# Mutating a minibinder against an alkylhydroperoxidase

The target is an alkylhydroperoxidase from Pseudomonadota: MTPRMTDHFKRIGSAFNGLVTFETELRKGPLDHALLHLIKLRASQINGCAFCIQMHVAEALKDGESHLRLHMVAAWRDSSLFTVRERAALAWTEALTTVAAAHPTDADWDDVSAVFTADELAFLTFAIGGINLWNRTQIAFAVAHGLDLPAERPHAA

The starting design is a 63-residue helical minibinder: DDEDIEDFFKEMLENPGLQEELIDFLIDNGNSELMDIFLSVLFDDYDEEFAYEFLAKFIRKLI

The predicted pose of the binder on its target:
């Protein structure tokens, strides 16, 4: 994959510094990093950002996340592997990632606000906005995720 | 002192074994001024391909 632009952060100048500060301040917030990995992976799957999928899987594994749970994120509604808190965050992530198709409903809000404090919900909502921003820019510029298709699979004897 | 900081960034960037530590440093200790200095060094002293690949690693750890 050839990127469409490679100097985009240079071109936006100090706006990039603002994005860095935004992310570093969100990391200090009240949400645990394991939860953040799950919601960022889910948004990235919905948006189809290969770079973001690869890195959120890799970072979650580095922090001790289960391979099975990561595969099951795409099917979290049908899976018993996610807590009430994780399910609420994933639902909110999906609602806010697909806003062009439908806005979150009052029921969506009631569900997530019953599980998270006001501070947590504010941080969660901005983290979802943040990952959607990165999904869009990585896709727009066709940023390579740095792996290629492996050599031909061995033919079964 | 800015020149010392710039020399520090160049040393870290030019040693592939130290790039992950540089990224951790910027994420943990970064501020607007420090990031401005770092990005100036990265964009002025290295070619576009090097800067692109470093920032891809940086973004991987940032977000």
């Amino acid at each position: 994959m050839t990127p469409r632009m490679t100097d985009h952060f240079k071109r936006i100048g100090s706006a990039f510094n603002g994005l860095v500060t935004f992310e570093t301040e969100l990391r200090k917030g009240p949400l645990d990093h394991a939860l953040l990995h799950l919601i960022k992976l889910r948004a990235s799957q919905i948006n189809g950002c290969a770079f973001c999928i690869q890195m959120h899987v890799a970072e979650a594994l580095k922090d001790g996340e289960s391979h099975l749970r990561l595969h099951m994120v795409a099917a979290w509604r049908d899976s018993s592997l996610f807590t009430v808190r994780e399910r609420a965050a994933l639902a909110w992530t999906e609602a806010l990632t697909t806003v062009a198709a439908a806005h979150p409903t009052d029921a969506d809000w009631d569900d997530v606000s019953a599980v998270f404090t006001a501070d947590e919900l504010a941080f969660l909502t901005f983290a979802i906005g943040g990952i959607n921003l990165w999904n869009r820019t990585q896709i727009a510029f066709a940023v390579a995720h740095g792996l290629d298709l492996p050599a031909e699979r061995p033919h079964a004897a | 002192d800015d020149e010392d900081i710039e020399d520090f960034f160049k040393e870290m960037l030019e040693n592939p074994g130290l790039q992950e530590e540089l990224i951790d440093f910027l994420i943990d200790n970064g501020n607007s001024e420090l990031m401005d200095i770092f990005l100036s060094v990265l964009f002025d002293d290295y070619d576009e391909e090097f800067a692109y690949e470093f920032l891809a690693k940086f973004i991987r750890k940032l977000i």

Binder helix 3 lies against target F9, K10, F16, N17 and V20. Helix 4 runs from target P3 and T6 past F51 and W134, and the binder's final residue hydrogen-bonds through its backbone to target K40. All structures and binding outcomes here are computed, not measured. Each mutant is made from the current lead and compared with it.

## F58→V

Binder F58 rests on target F16 and V20. With valine, predicted affinity decreases. V58 makes no steady contact and is probably too short to reach this hydrophobic patch.

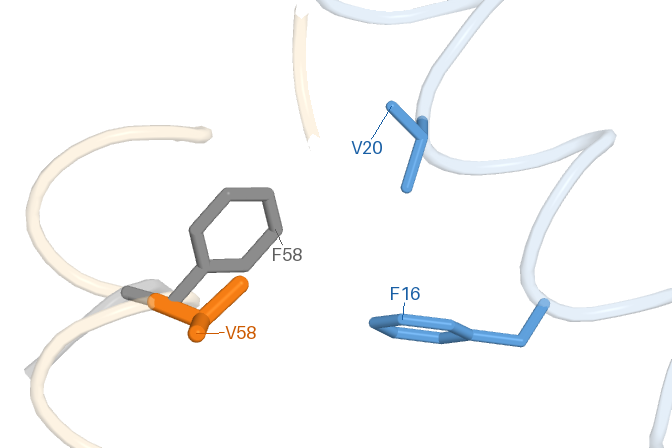
F58→V near target F16 and V20, with the old side chain gray, the new one orange and target residues blue. Here and below, any dashes link polar atoms that lie close in one sampled model; the discussion ignores those that don't recur across predictions.

## A56→L

Binder A56 touches target F51. Introducing leucine improves predicted affinity, and this mutant becomes the current lead. L56 keeps F51 and adds target V143, likely filling nonpolar space that a methyl group leaves open.

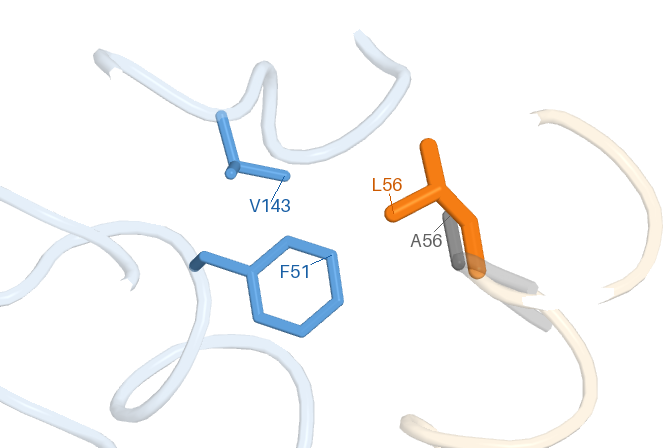
A56→L near target F51 and V143.

## Y52→F and L62→H

Binder Y52 contacts target T6, and L62 contacts target V20 and E23. For predicted binding, the pair is strongly detrimental. F52 adds target H8 and V143, while H62 hydrogen-bonds to target T24 and the V20 backbone. Those bonds may not repay burying a polar ring, though either mutation could be responsible.

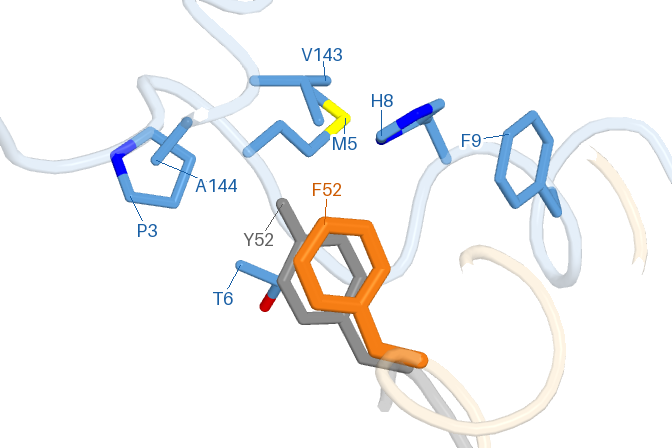
Y52→F near target T6, H8 and V143.

## D36→S and L62→Y

Binder D36 hydrogen-bonds to target N17, and L62 sits against target V20 and E23. This mutant is predicted to bind far more weakly than the current lead. S36 only grazes N17, and Y62 only brushes target R27. Binder I27 and K61 also lose R27, suggesting that tyrosine fits poorly here.

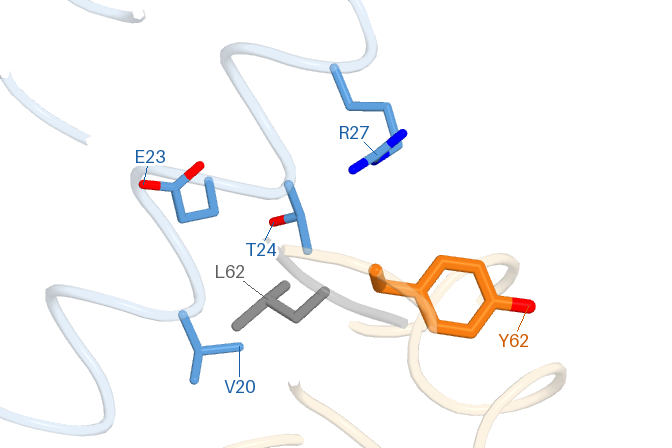
L62→Y near target V20, E23 and R27.

## A51→T and I63→V

Binder A51 has no steady contact, while I63 nestles against target E23, M55 and W134. Predicted affinity increases, and both mutations are carried forward. T51 stays off the target and V63 keeps the same partners. Binder F43 gains a backbone hydrogen bond to target K10 and Y52 reaches target H8, but the mutated residues' own contacts do not explain the gain.

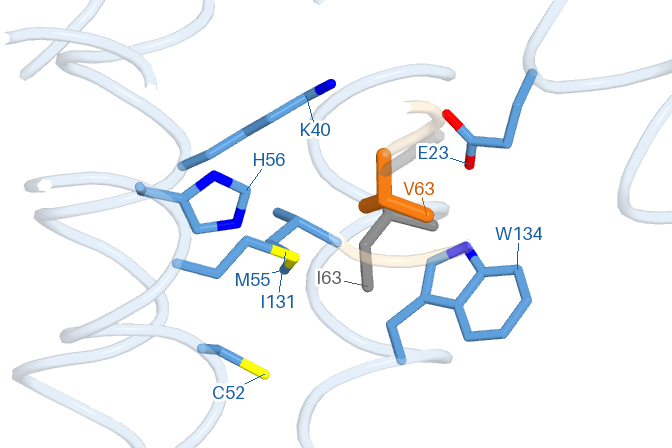
I63→V near target E23, K40, M55 and W134.

## L56→A and I59→F

Binder L56 covers target F51 and V143, and I59 meets target F9 and W134. Together, the mutations severely compromise predicted affinity. A56 hardly reaches F51, while F59 leaves F9 and lies against target F51, M55, W134 and Q138. Undoing the earlier leucine gain probably contributes, so the ring's own effect is unclear.

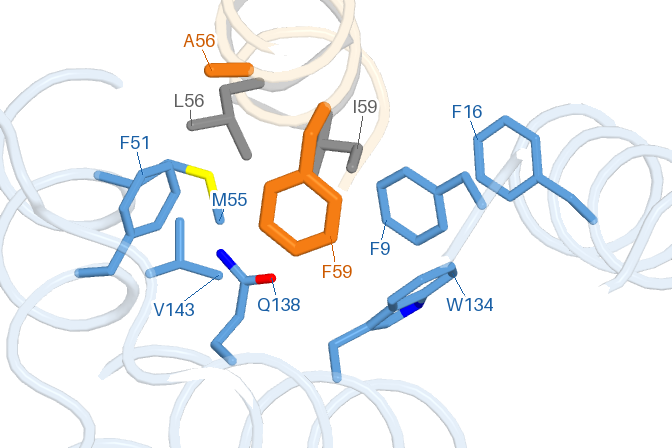
L56→A and I59→F near target F9, F51, W134 and V143.

## L39→G and K61→R

Binder L39 lies on target F16 and N17, and the K61 backbone bonds to target R27. For predicted binding, the combination is detrimental. G39 loses its contacts, and glycine may also loosen the helix. R61 keeps the backbone bond but sits near target K62, another positive charge.

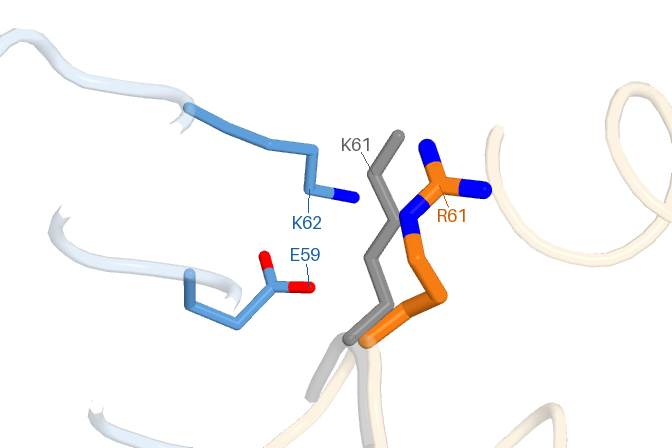
K61→R near target E59 and K62.

## E48→P and Y52→M

Binder E48 hydrogen-bonds to target T6 and the D7 backbone, and Y52 contacts target P3, T6 and H8. The mutant is a weaker binder in the prediction. P48 scarcely meets T6, and M52 trades P3 for target F9. Lost hydrogen bonds and a proline in helix 4 are plausible causes.

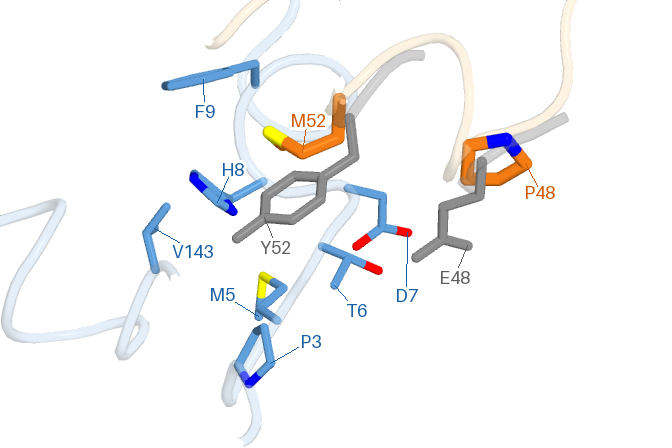
E48→P and Y52→M near target P3, T6, D7 and H8.

## L39→Y and L62→F

Binder L39 touches target F16 and N17, while L62 touches target V20 and E23 and bonds through its backbone to target R27. Predicted affinity drops sharply. Y39 keeps its partners. F62 adds target T24 and W134 but loses the R27 bond, and binder M35 leaves V20. The larger rings may push the binder out of register.

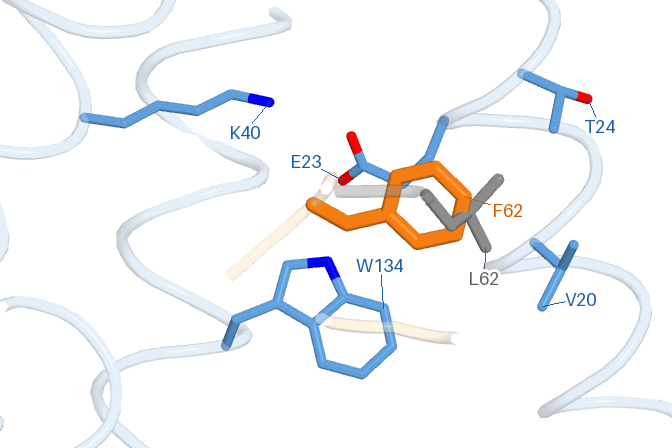
L62→F near target V20, E23, T24 and W134, with the old binder laid onto the new pose.

## D1→G

Binder D1 has no steady target contact. With glycine, predicted affinity is about the same, and the current lead stays. G1 is likewise away from the interface.

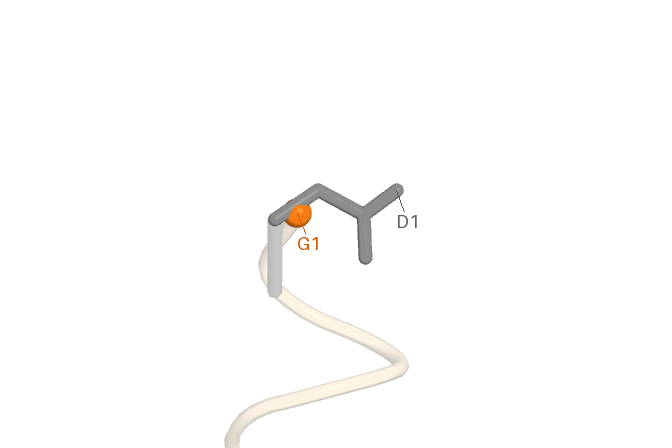
D1→G, with no target residue close enough to draw.

## I27→N and F43→T

Binder I27 leans on target R27, and F43 on target F9 and K10. The pair is highly detrimental to predicted binding. N27 merely grazes target T24, and T43 retains only its packing against K10. Both mutations remove nonpolar surface, which probably matters beside aromatic F9.

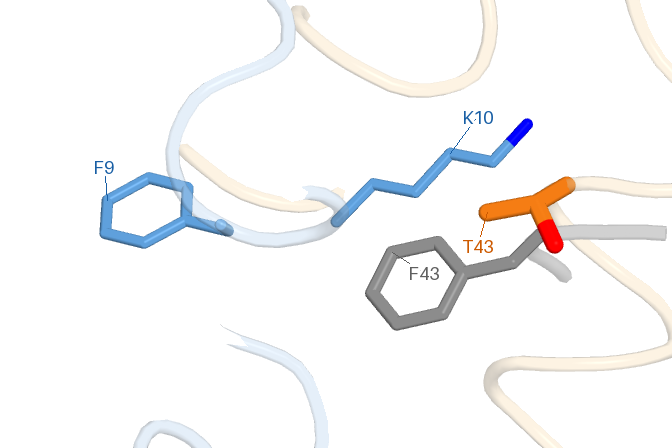
F43→T near target F9 and K10.

## Y52→F and F58→I

Binder Y52 contacts target P3, T6 and H8, and F58 contacts target V20. Set against the current lead, this mutant is predicted to bind more weakly. F52 exchanges P3 for target F9 and V143. I58 loses steady contact, as valine did, again suggesting insufficient reach.

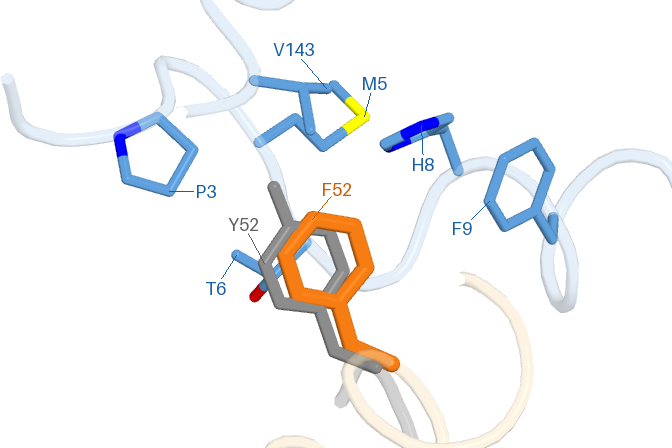
Y52→F near target P3, T6, H8, F9 and V143.

## Y52→T and V63→Q

Binder Y52 spans target P3, T6 and H8, while V63 sits against target E23, M55 and W134. Predicted affinity decreases greatly. T52 only skims T6. Q63 gains a hydrogen bond to target H56 but loses E23. Reduced coverage at 52 and a polar amide beside M55 and W134 could both be costly.

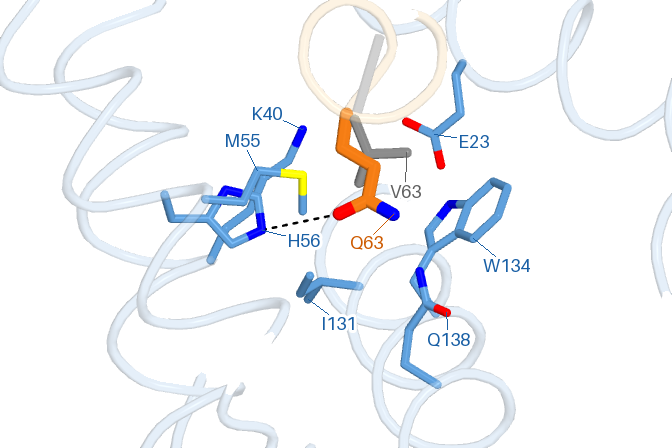
V63→Q near target E23, M55, H56 and W134.

## F58→H and V63→I

Binder F58 touches target V20, and V63 touches target E23, M55 and W134. These mutations badly compromise predicted affinity. I63 keeps the same partners, whereas H58 has no steady contact. Histidine is probably too polar for this spot, though restoring isoleucine may contribute.

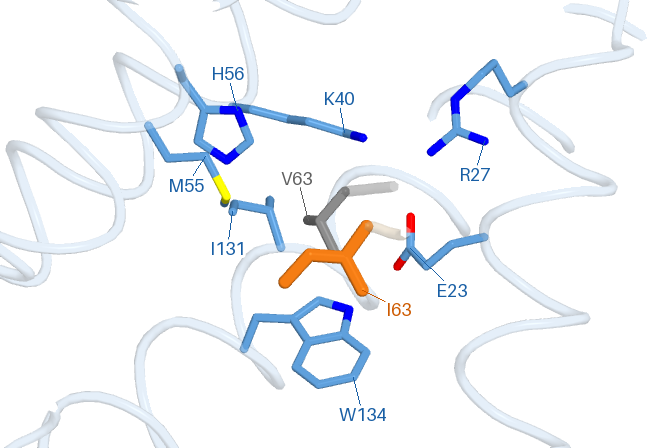
V63→I near target E23, M55 and W134.

## M35→W and L56→K

Binder M35 rests on target N17 and V20, and L56 on target F51 and V143. The effect on predicted binding is detrimental. W35 trades N17 for target T24. K56 keeps leucine's partners, but probably pays for bringing a charge to a nonpolar patch.

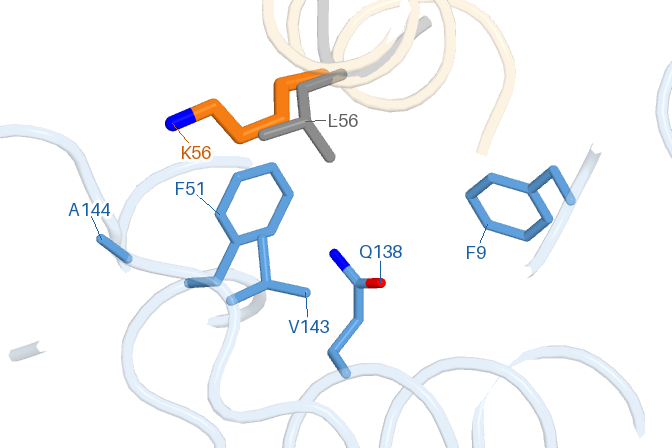
L56→K near target F51 and V143.

## F43→H

Binder F43 contacts target F9 and K10, with a backbone bond to the latter. The histidine mutant is predicted to be a weaker binder. H43 loses F9 and that bond, as threonine did. This single mutation suggests that the site prefers a large nonpolar ring.

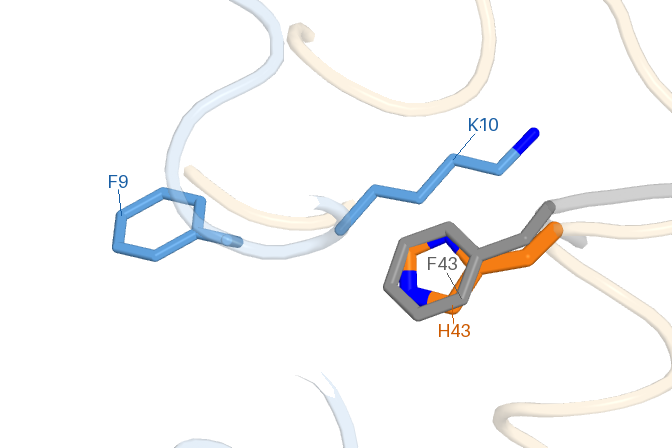
F43→H near target F9 and K10.

## G30→A and S32→F

Binder G30 has no steady contact, and the S32 backbone bonds to target N17. Predicted affinity increases, and the current lead takes on both mutations. F32 keeps the bond and adds packing against N17, although binder D36 loses its bond there. A30 makes no steady contact. Added ring surface or a stiffer loop could explain the gain.

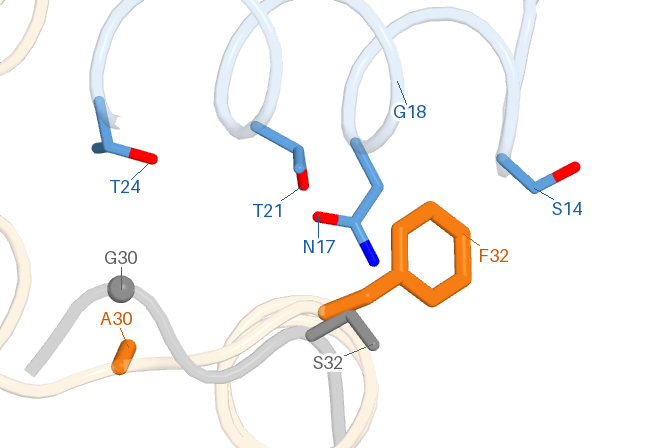
G30→A and S32→F near target N17, T21 and T24.

## F32→L and L56→R

Binder F32 packs against and bonds to target N17, while L56 covers target F51 and V143. Introducing the pair compromises predicted affinity. L32 adds target T21 but loses the backbone bond. R56 keeps its partners and bonds to the target A144 backbone, yet its charge, like lysine's, may suit this patch poorly.

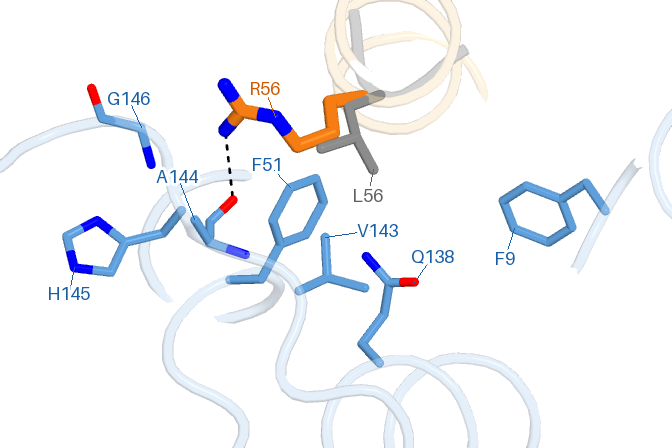
L56→R near target F51, V143 and A144.

## The final design

The best design carries G30→A, S32→F, A51→T, A56→L and I63→V: DDEDIEDFFKEMLENPGLQEELIDFLIDNANFELMDIFLSVLFDDYDEEFTYEFLLKFIRKLV

It is predicted to bind far better than the starting design, with a confidently modelled interface.

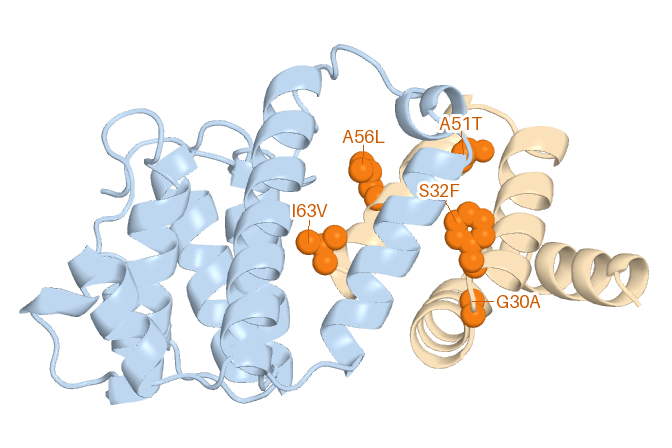
The final complex, with the target pale blue, the binder pale orange and side chains that differ from the start as orange spheres.

## What this target wants

The predictions favor well-fitted nonpolar side chains across the target's hydrophobic face. The clearest evidence, from single mutations, supports binder F43 against target F9 and K10, L56 against target F51 and V143, and F58 against target V20.

Paired mutations give less certain support to the other positions. They favor aliphatic binder residues: I27 on target R27, M35 and L39 around target F16, N17 and V20, I59 by target F9 and W134, L62 by target V20 and E23, and V63 by target M55 and W134. They also favor rings at binder 32, over target N17, and at 52, where tyrosine covers target P3, T6 and H8. Hydrogen bonds complete the interface, from binder E48 to target T6 and from the binder's C-terminal backbone to target R27 and K40.

The predictions disfavor smaller or polar replacements at binder 43 and 58, positive charge at 56, rings at 62, and glycine or proline at helical contact positions. New contacts alone are a poor guide, since several mutants gain hydrogen bonds yet are predicted to bind more weakly.